# In silico mutagenesis of a nanobody against a bacterial four helix bundle protein

The target is a four helix bundle protein from Bacteria; the sequence shown may be one domain of it.

Target sequence: MIYNLHMSETKESLEKRLKLFCFEIVKLTRSLPKTEENKIFGRQIIRSASSIGANYAEAVYGQTRQEFLHCMSISRKETNETLYWLEMILFVNPGYNIKINPLLEENKQILKIFISSIKTIHKNNSK

Starting nanobody, numbered sequentially along the chain: QVQLVESGGGLVQPGRSLRLSCAASGYSISDYAMAWYRQAPGKQRELVASILATGSAGYADSVKGRFTISRDNGKNTVYLQMNSLKPEDTAVYYCNVLFGDYWGQGTQVTVSS

Predicted complex (target, then binder):
Amino acid sequence: MIYNLHMSETKESLEKRLKLFCFEIVKLTRSLPKTEENKIFGRQIIRSASSIGANYAEAVYGQTRQEFLHCMSISRKETNETLYWLEMILFVNPGYNIKINPLLEENKQILKIFISSIKTIHKNNSK
Amino acid sequence: QVQLVESGGGLVQPGRSLRLSCAASGYSISDYAMAWYRQAPGKQRELVASILATGSAGYADSVKGRFTISRDNGKNTVYLQMNSLKPEDTAVYYCNVLFGDYWGQGTQVTVSS
């Protein structure tokens, strides 16, 4: 991989960050009242949040730039979906805004990381 | 034995600043989201600020722009910088892991003219 050395340092940091984000999402879902909508939204957000890190881990093992970019794009998509579920959980649990807000901010930062990384790969590809 | 010890409270005039510290022992905070809560007399404990392991922070509307939560994982410590203090900020301040159920003694902050 052309970016292996740089990706190696940021790769391990980002992999851990994505796992910690998912762990906080799991803790959030455990704290919610046991309503039907919270069960449904909780299942959805755990799937999407865990998929962010899983696809990123697969990206770093990719054999080609195209495989890497594909997996990164999936992680970006799952990051955006996780944001949607955080907003839905907040909508049906308005008393949780302060607990959810740091997760919303982290979700947005993670999204920016993936968008920027994908953009950088495309930029280097056109040189 | 896992402990979180709050310090840095005191009596201050409105408009002044205080910095609270929360020293953790018995475990590393570096992988945990941390938070500051406060409880005024006769009121329920409320979340004031939170910070994820990565540094992403959230704030109650009543303190946004005035308070800053930070962490120093190397010192196993969480801080709350409280600027432009108001009488309404008078409370006992507690730190904890985010979503935690165990509470220490806290540190008293009193803002009075």
């Amino acid at each position: 991989m052309i970016y292996n050395l740089h990706m190696s340092e940021t790769k391990e940091s980002l992999e851990k960050r994505l796992k910690l984000f998912c762990f906080e999402i799991v803790k959030l879902t455990r704290s919610l009242p046991k309503t039907e909508e919270n069960k449904i939204f909780g299942r959805q957000i755990i799937r999407s949040a865990s998929s962010i890190g899983a696809n990123y881990a697969e990206a770093v093992y990719g054999q080609t730039r195209q495989e890497f970019l594909h997996c990164m794009s999936i992680s970006r998509k799952e990051t955006n979906e996780t944001l949607y579920w955080l907003e839905m959980i907040l909508f049906v649990n308005p008393g949780y805004n302060i607990k959810i807000n740091p997760l919303l901010e982290e979700n947005k930062q993670i999204l920016k990381i993936f968008i920027s990384s994908i953009k950088t790969i495309h930029k280097n590809n056109s040189k | 034995q896992v402990q979180l010890v709050e310090s840095g409270g005191g009596l201050v005039q409105p408009g002044r600043s205080l910095r609270l510290s929360c020293a953790a022992s018995g475990y590393s905070i570096s992988d945990y989201a941390m938070a500051w809560y406060r409880q005024a007399p006769g009121k329920q404990r409320e979340l004031v600020a939170s910070i994820l392991a990565t540094g992403s922070a959230g704030y109650a509307d009543s303190v946004k722009g005035r308070f800053t939560i930070s962490r120093d994982n190397g010192k196993n410590t969480v801080y709350l910088q409280m600027n432009s203090l108001k009488p309404e900020d008078t409370a006992v301040y507690y730190c904890n892991v985010l979503f935690g159920d165990y509470w220490g003694q806290g540190t008293q902050v009193t803002v009075s003219s």

All structures, and all gains, losses and neutral results below, are computed estimates, not measurements.

1. Let's talk about T54→I, S56→Q and L98→I, made together on the starting nanobody, which is the first reference. They are predicted to hurt binding to the target badly. In the reference, T54 in CDR2 lies against target R17 and E106 and hydrogen-bonds to E106. S56, also in CDR2, makes slight contact with P102, E105 and E106, and L98 in CDR3 does the same with K27 and K99. The model cannot place the mutant reliably, so no new contacts can be read. One likely factor is that isoleucine's hydrocarbon side chain cannot keep the hydrogen bond to E106, but the three mutations are not separated. The reference stays.

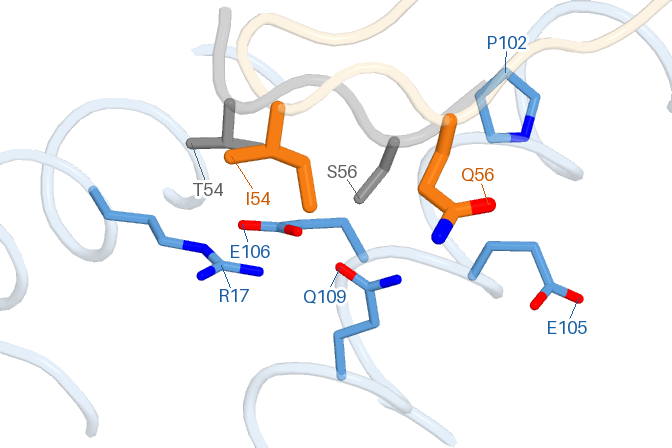
Close-up of T54→I and S56→Q, with the old side chains gray, the new ones orange, and target residues R17, P102, E105, E106 and Q109 blue. Dashes in these pictures mark polar contacts in a single prediction; the text goes by what most predictions agree on, which may be fewer bonds.

2. I'd call D31→F, T54→S and L98→Q, taken together, a clear loser for binding the target, by a wide predicted margin. D31 in CDR1 forms a salt bridge with target K16 and rests against L20. T54 bonds to E106, and L98 only grazes K27 and K99. None of the replacements has a trustworthy modelled position. Phenylalanine brings neither charge nor a polar group to K16, which may contribute to the loss, though the triple mutant cannot show how much. The reference is unchanged.

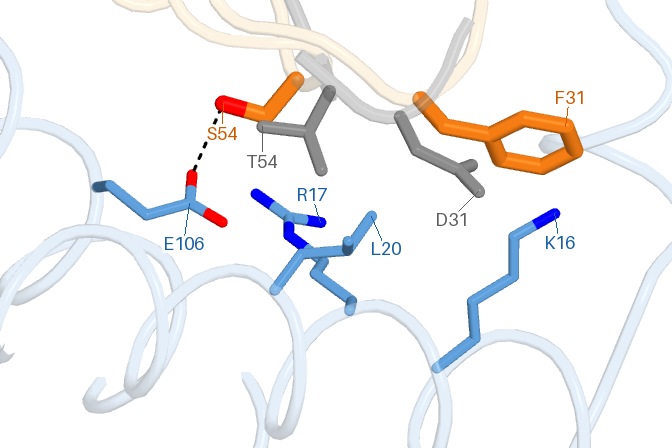
Close-up of D31→F and T54→S, with target residues K16, R17, L20 and E106.

3. Entry for S50→H, a single mutation in CDR2; relative to the reference, predicted binding deteriorates sharply. S50 is a small residue that touches target I98 and P102 only lightly. The model offers no reliable arrangement for H50. Because nothing else changes, the loss belongs to this mutation, and the much larger histidine side chain may simply not fit where serine does. The reference stays.

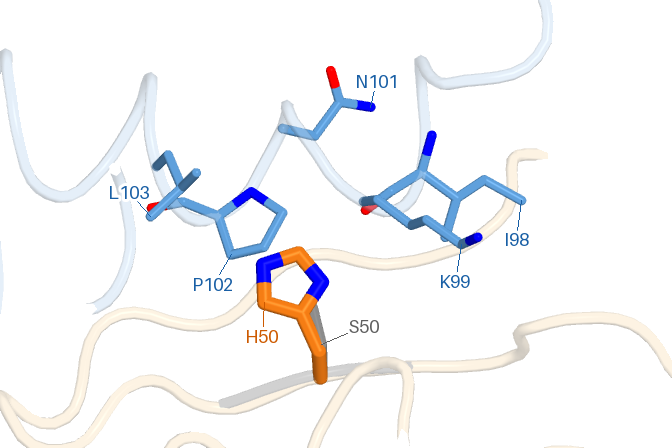
Close-up of S50→H, laid onto the pose of the earlier design, with target residues I98, K99, N101, P102 and L103.

4. Model output for D31→Q, L52→Y and F99→Y: severely impaired predicted binding to the target. Three well-used positions change at once. D31 pairs with target K16, L52 in CDR2 sits against P102, L103 and E106, and F99 in CDR3 covers K27, L28, S31 and K99. The mutant's interface cannot be modelled with confidence. Tyrosine is bulkier and more polar than leucine, so L52→Y is one plausible source of trouble, but the mutations are not tested apart. The reference is kept.

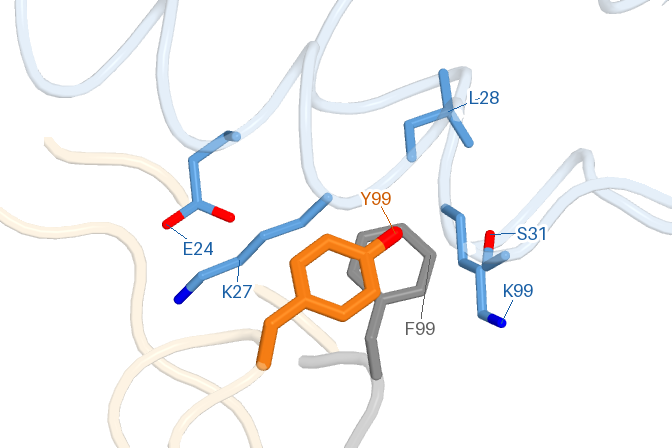
Close-up of F99→Y, with target residues E24, K27, L28, S31 and K99.

5. The set D31→G, S56→G and F99→Y is likely a setback, and the predicted drop is large. In the reference, D31 holds target K16 through a salt bridge and touches L20, S56 brushes P102, E105 and E106, and F99 spans K27, L28, S31 and K99. The mutant has no dependable predicted pose. Glycine has no side chain with which to replace the contacts of D31, which probably costs something; the shares of the other two mutations remain unknown. The reference stays.

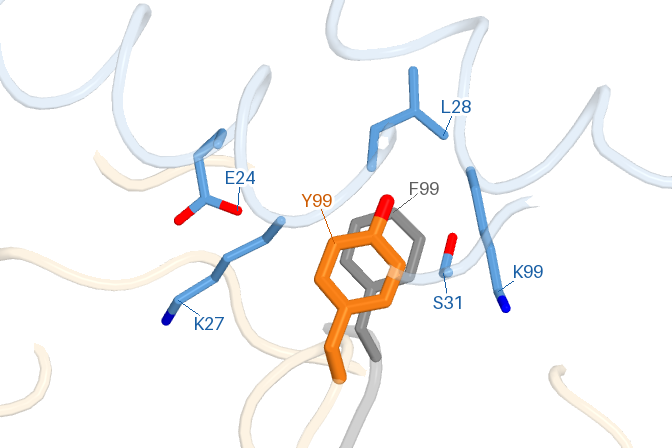
Close-up of F99→Y in the mutant that also carries D31→G and S56→G, with target residues E24, K27, L28, S31 and K99.

6. When A53→N, G58→S and L98→I are introduced, the complex with the target is predicted to be much weaker. These residues do little in the reference: A53 in CDR2 has no steady contact, G58 in CDR2 touches target P102 lightly, and L98 grazes K27 and K99. The model does not settle on a position for the mutant. Such thin contacts do not explain so large a loss, and no single mutation can be blamed. The reference is unchanged.

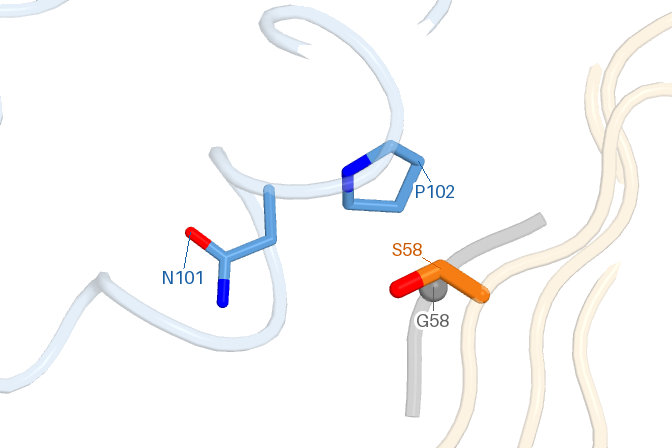
Close-up of G58→S, with target residues N101 and P102.

7. Let's talk about L52→N, a single mutation in CDR2. It is predicted to hurt binding to the target severely. L52 is a hydrophobic side chain set against target P102, L103 and E106. No reliable contacts can be assigned to N52. Here the effect is isolated, and the likely reason is polarity: asparagine's amide is a poor substitute for a hydrocarbon side chain beside proline and leucine. The reference stays.

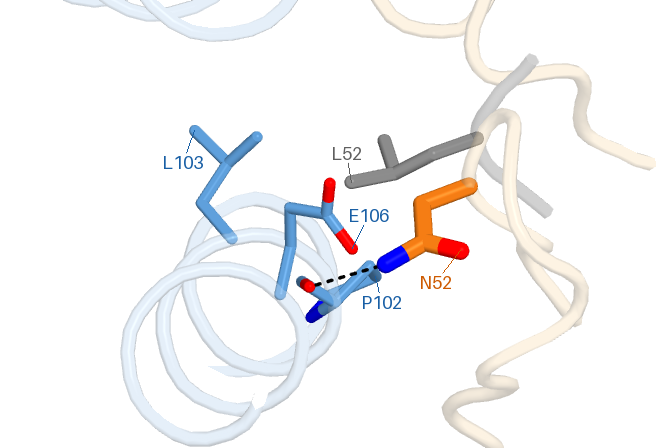
Close-up of L52→N, with target residues P102, L103 and E106.

8. I'd call L98→F, on its own, a heavy loser for binding the target, as predicted. L98 in CDR3 makes only light contact with target K27 and K99. The modelled mutant has no settled interface to compare. Phenylalanine is larger than leucine and might disturb its surroundings, but the contacts do not account for the size of the loss. The reference is kept.

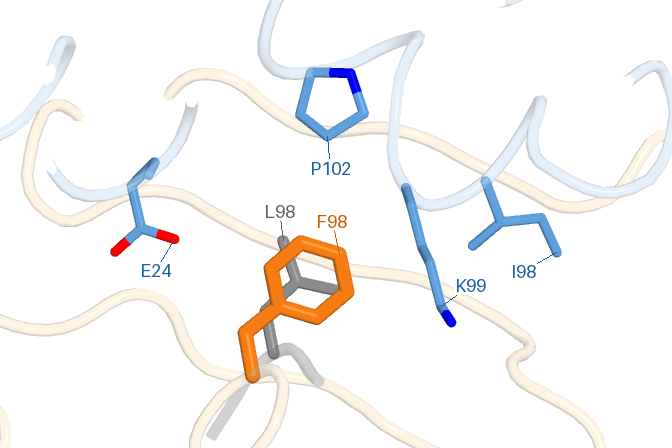
Close-up of L98→F, with target residues E24, I98, K99 and P102.

9. Entry for S50→N, again a single mutation; relative to the reference, predicted binding deteriorates, though less drastically than with histidine here. S50 lightly touches target I98 and P102, and the pose of N50 is too uncertain to interpret. Asparagine is also larger than serine, so limited space remains a reasonable inference. The reference stays.

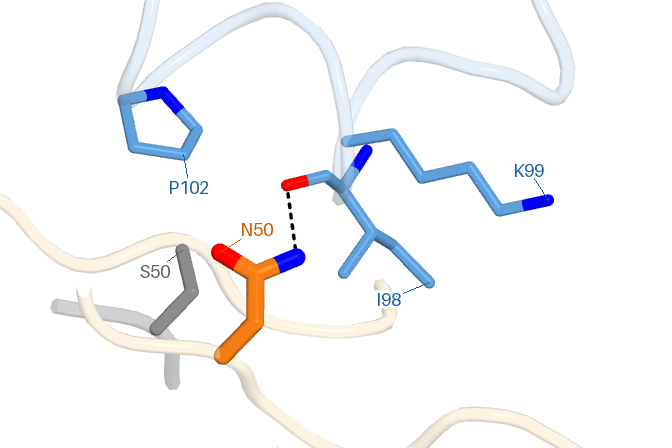
Close-up of S50→N, with target residues I98, K99 and P102.

10. Model output for Y32→R, G58→T and F99→A: strongly impaired predicted binding to the target. Y32 in CDR1 lightly touches target E24 and K27, G58 touches P102, and F99 covers K27, L28, S31 and K99. The mutant's placement is unreliable. Alanine removes the whole aromatic ring at position 99, which probably sacrifices much of that surface, although the other two mutations may also contribute. The reference is unchanged.

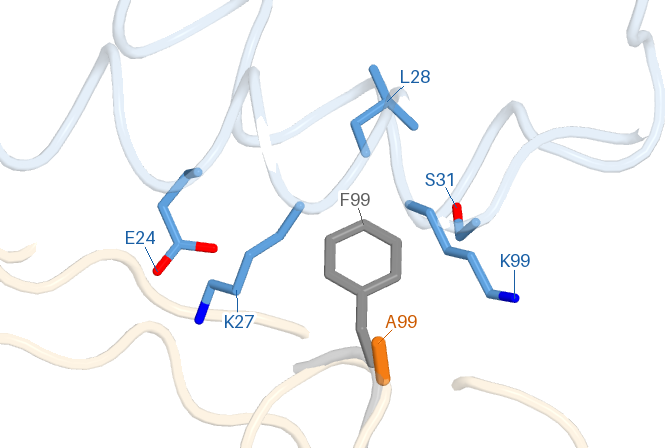
Close-up of F99→A, laid onto the pose of the earlier design, with target residues E24, K27, L28, S31 and K99.

11. The single mutation L52→I is likely an improvement, and a plain one. I52 still sits against target P102 and E106 but loses the contact with L103. Elsewhere, L98 now rests more firmly on K99, while A33 in CDR1 no longer presses against E24. The side chain stays hydrophobic and similar in size, which fits its being tolerated, but this exchange of contacts does not clearly explain a gain. I52 is carried forward in the new reference.

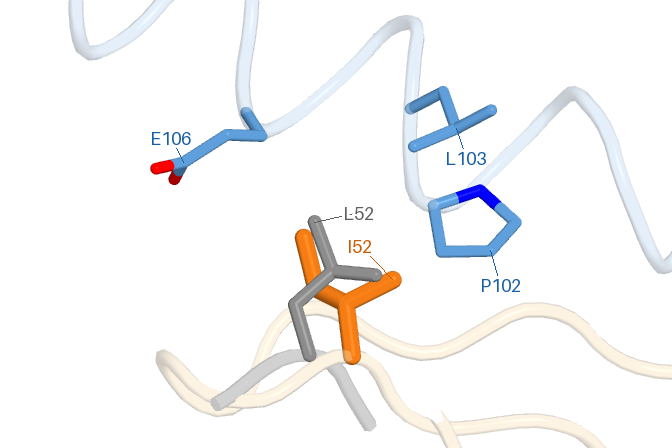
Close-up of L52→I, with target residues P102, L103 and E106.

12. When Y32→H, G58→M and L98→Y are introduced, the complex with the target is predicted to be far weaker. In the reference, Y32 lightly touches target E24 and K27, G58 grazes I98, N101 and P102, and L98 lies on K99. The mutant yields no interpretable interface. Methionine puts a long side chain where glycine has none, so crowding is possible, but the mutations are not separated. The reference, with I52, stays.

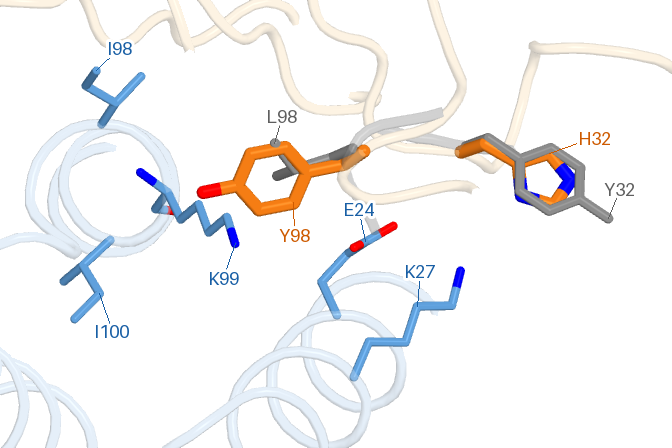
Close-up of Y32→H and L98→Y, laid onto the pose of the earlier design, with target residues E24, K27, I98, K99 and I100.

13. Let's talk about I52→Y, Y59→W and L98→K. Together they are predicted to hurt binding to the target greatly. I52 contacts target P102 and E106, Y59 in CDR2 brushes N97 and I98, and L98 rests on K99. The new side chains cannot be placed with confidence. Lysine at position 98 would bring a positive charge close to K99, so repulsion is a likely contributor, though not an isolated one. The reference is kept.

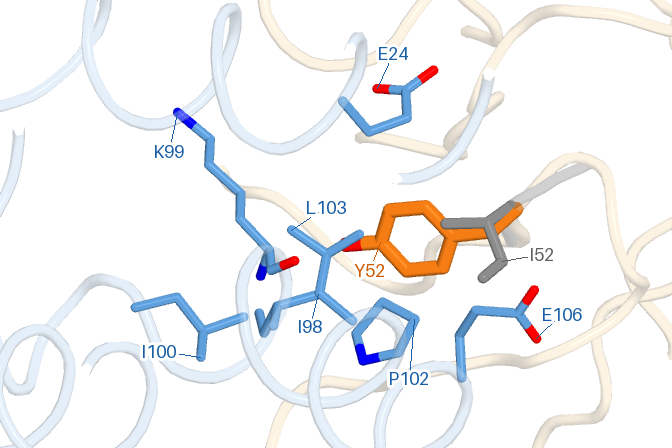
Close-up of I52→Y, laid onto the pose of the earlier design, with target residues E24, I98, K99, I100, P102, L103 and E106.

14. I'd call A53→P, alone in CDR2, a marked loser for binding the target in this prediction. A53 has only a slight contact with target L20, and P53 has no dependable modelled position. The loss belongs to this mutation on this reference, but the contacts give no explanation for its size. The reference stays.

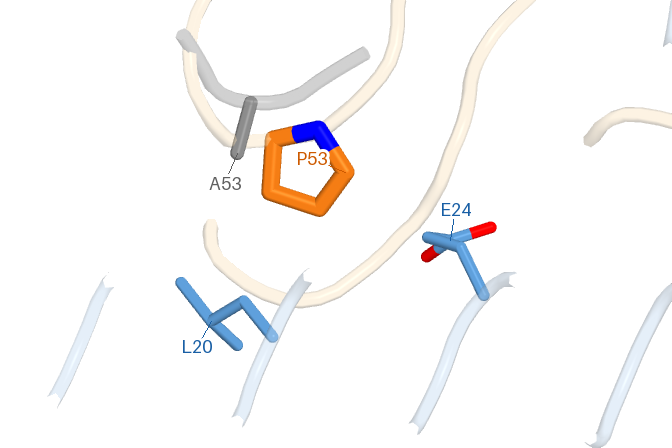
Close-up of A53→P, with target residues L20 and E24.

15. Entry for T54→S, S56→I and F99→V; relative to the reference, predicted binding deteriorates. This time the mutant's contacts can be read. S54 keeps the hydrogen bond to target E106 but leaves R17. I56 extends from P102 to E105, E106 and Q109. V99 retains only a faint touch on K27, losing L28, S31 and K99. The smaller, non-aromatic valine probably gives up more than I56 gains, but the combination does not prove it. The reference is unchanged.

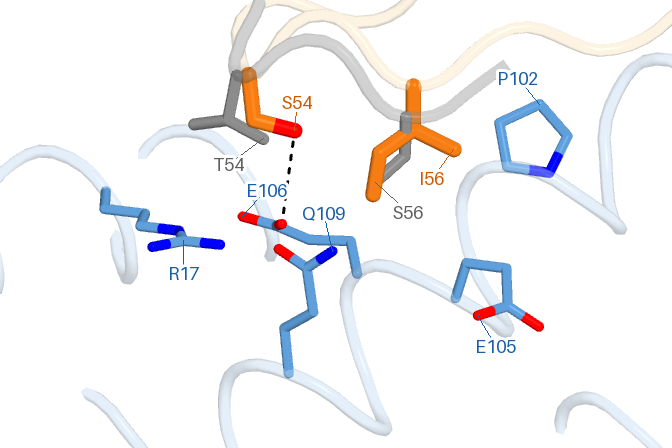
Close-up of T54→S and S56→I, with target residues R17, P102, E105, E106 and Q109.

16. Model output for T54→H, A57→L and L98→F: badly impaired predicted binding to the target. T54 lies against target R17 and bonds to E106, A57 in CDR2 lightly touches P102, and L98 rests on K99. The model finds no convincing arrangement for the mutant. All three replacements are larger, so crowding is a fair guess, with no way to divide the blame. The reference stays.

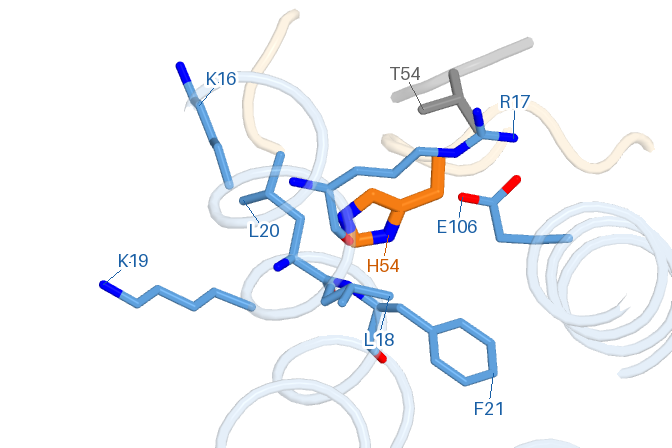
Close-up of T54→H, laid onto the pose of the earlier design, with target residues K16, R17, L18, K19, L20, F21 and E106.

17. The set D31→N, A53→P and F99→Y is likely an improvement, and a large one. N31 exchanges the salt bridge with target K16 for a hydrogen bond and stays against L20. P53 now makes firm contact with L20, where A53 had only a slight one. Y99 keeps K27, S31 and K99 but loses L28. The fuller contact at L20 may help, yet A53→P fails alone on this same reference, so its effect depends on its companions and none of the three earns the credit. All three join I52 in the new reference.

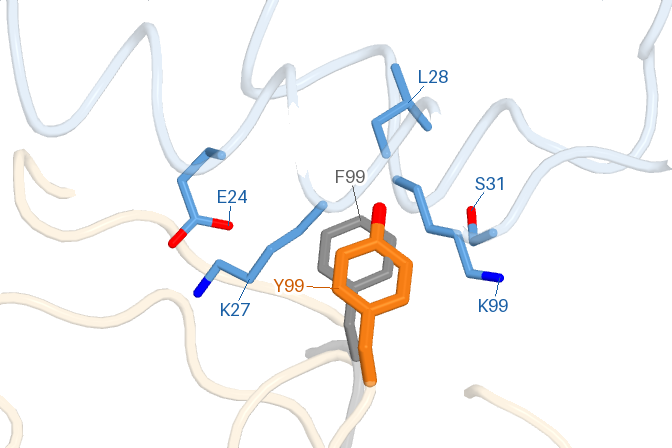
Close-up of F99→Y in the mutant that also carries D31→N and A53→P, with target residues E24, K27, L28, S31 and K99.

18. When Y32→D, T54→S and G100→T are introduced, the complex with the target is predicted to be tighter, by a plain margin. D32 replaces a light touch on target E24 and K27 with a salt bridge to K27. S54 keeps the hydrogen bond to E106 but gives up its other contacts with R17 and E106. Position 100 in CDR3 has no steady contact before or after. Elsewhere, I52 gains L103 and P53 gains E24, while framework residue A60 loses I98. The new pairing of opposite charges is a likely contributor, though it is not isolated. All three mutations are carried forward.

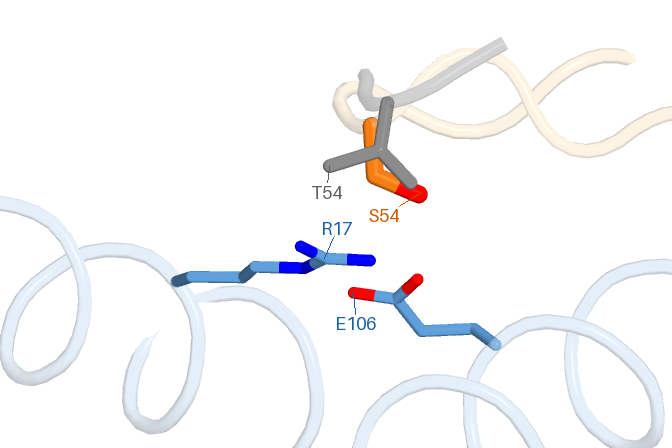
Close-up of T54→S, with target residues R17 and E106.

19. Let's talk about S50→F, S56→W and Y99→F. Together they are predicted to hurt binding to the target severely. In the reference, the side chain of S50 hydrogen-bonds to the backbone of target I98, S56 sits against P102 and E105, and Y99 covers K27, L28, S31 and K99. The mutant has no reliable pose. Phenylalanine at position 50 cannot make the serine's hydrogen bond, which probably matters, but the mutations are not separated. The reference stands.

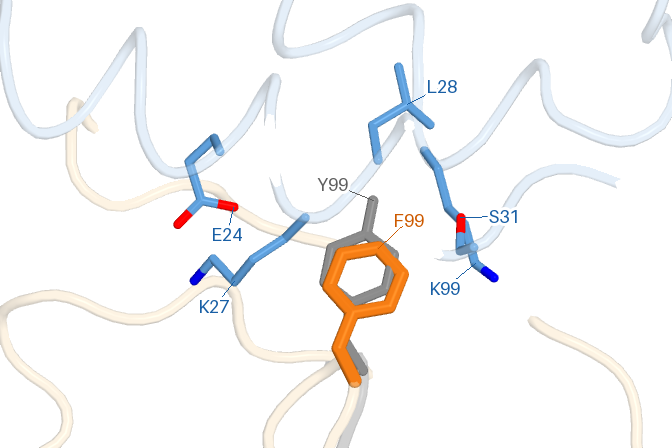
Close-up of Y99→F, laid onto the pose of the earlier design, with target residues E24, K27, L28, S31 and K99.

The overall best is therefore the mutant from paragraph 18, predicted to be far better than the starting nanobody. It carries D31→N, Y32→D, L52→I, A53→P, T54→S, F99→Y and G100→T.

Best design: QVQLVESGGGLVQPGRSLRLSCAASGYSISNDAMAWYRQAPGKQRELVASIIPSGSAGYADSVKGRFTISRDNGKNTVYLQMNSLKPEDTAVYYCNVLYTDYWGQGTQVTVSS

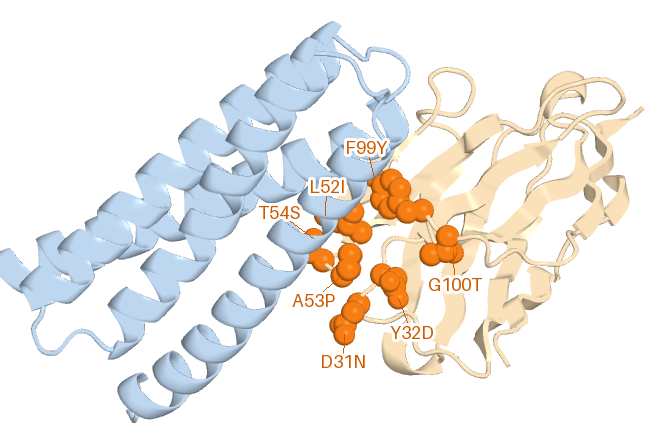
The whole final complex, with the target pale blue, the binder pale orange, and the side chains that differ from the start shown as orange spheres.

The predictions favor a binder that meets this helical surface with a hydrophobic center and well-placed polar contacts. Position 52 needs an aliphatic side chain against target P102, L103 and E106: isoleucine improves on leucine, asparagine fails alone, and tyrosine appears only in losing combinations. Position 50 favors a small serine, which can bond to the backbone of I98; histidine and asparagine each fail alone. Position 54 favors a small hydroxyl side chain facing E106, although serine appears in losing sets as well as a winning one.

Position 99 seems to want an aromatic ring over K27, L28, S31 and K99. Alanine and valine occur only in losing sets, while the choice between phenylalanine and tyrosine is unresolved. At position 98, leucine on K99 is best left alone: phenylalanine fails by itself, and every other replacement sits in a losing set. In CDR1, an acid at position 32 suits K27, and asparagine at position 31 is compatible with K16 and L20, both on the evidence of combined mutations. A33 bonds to E24 through its own backbone, and L47 covers I98 and K99; neither is varied here.

What the predictions advise against is added bulk at position 50, polarity at position 52 and, less certainly, positive charge near K27 or K99. Proline at position 53 calls for care, since it fails alone yet belongs to the best design, where it touches L20 and E24. Changes at positions 56 and 58 occur only in losing combinations, so keeping serine and glycine there is the cautious choice, not a proven rule.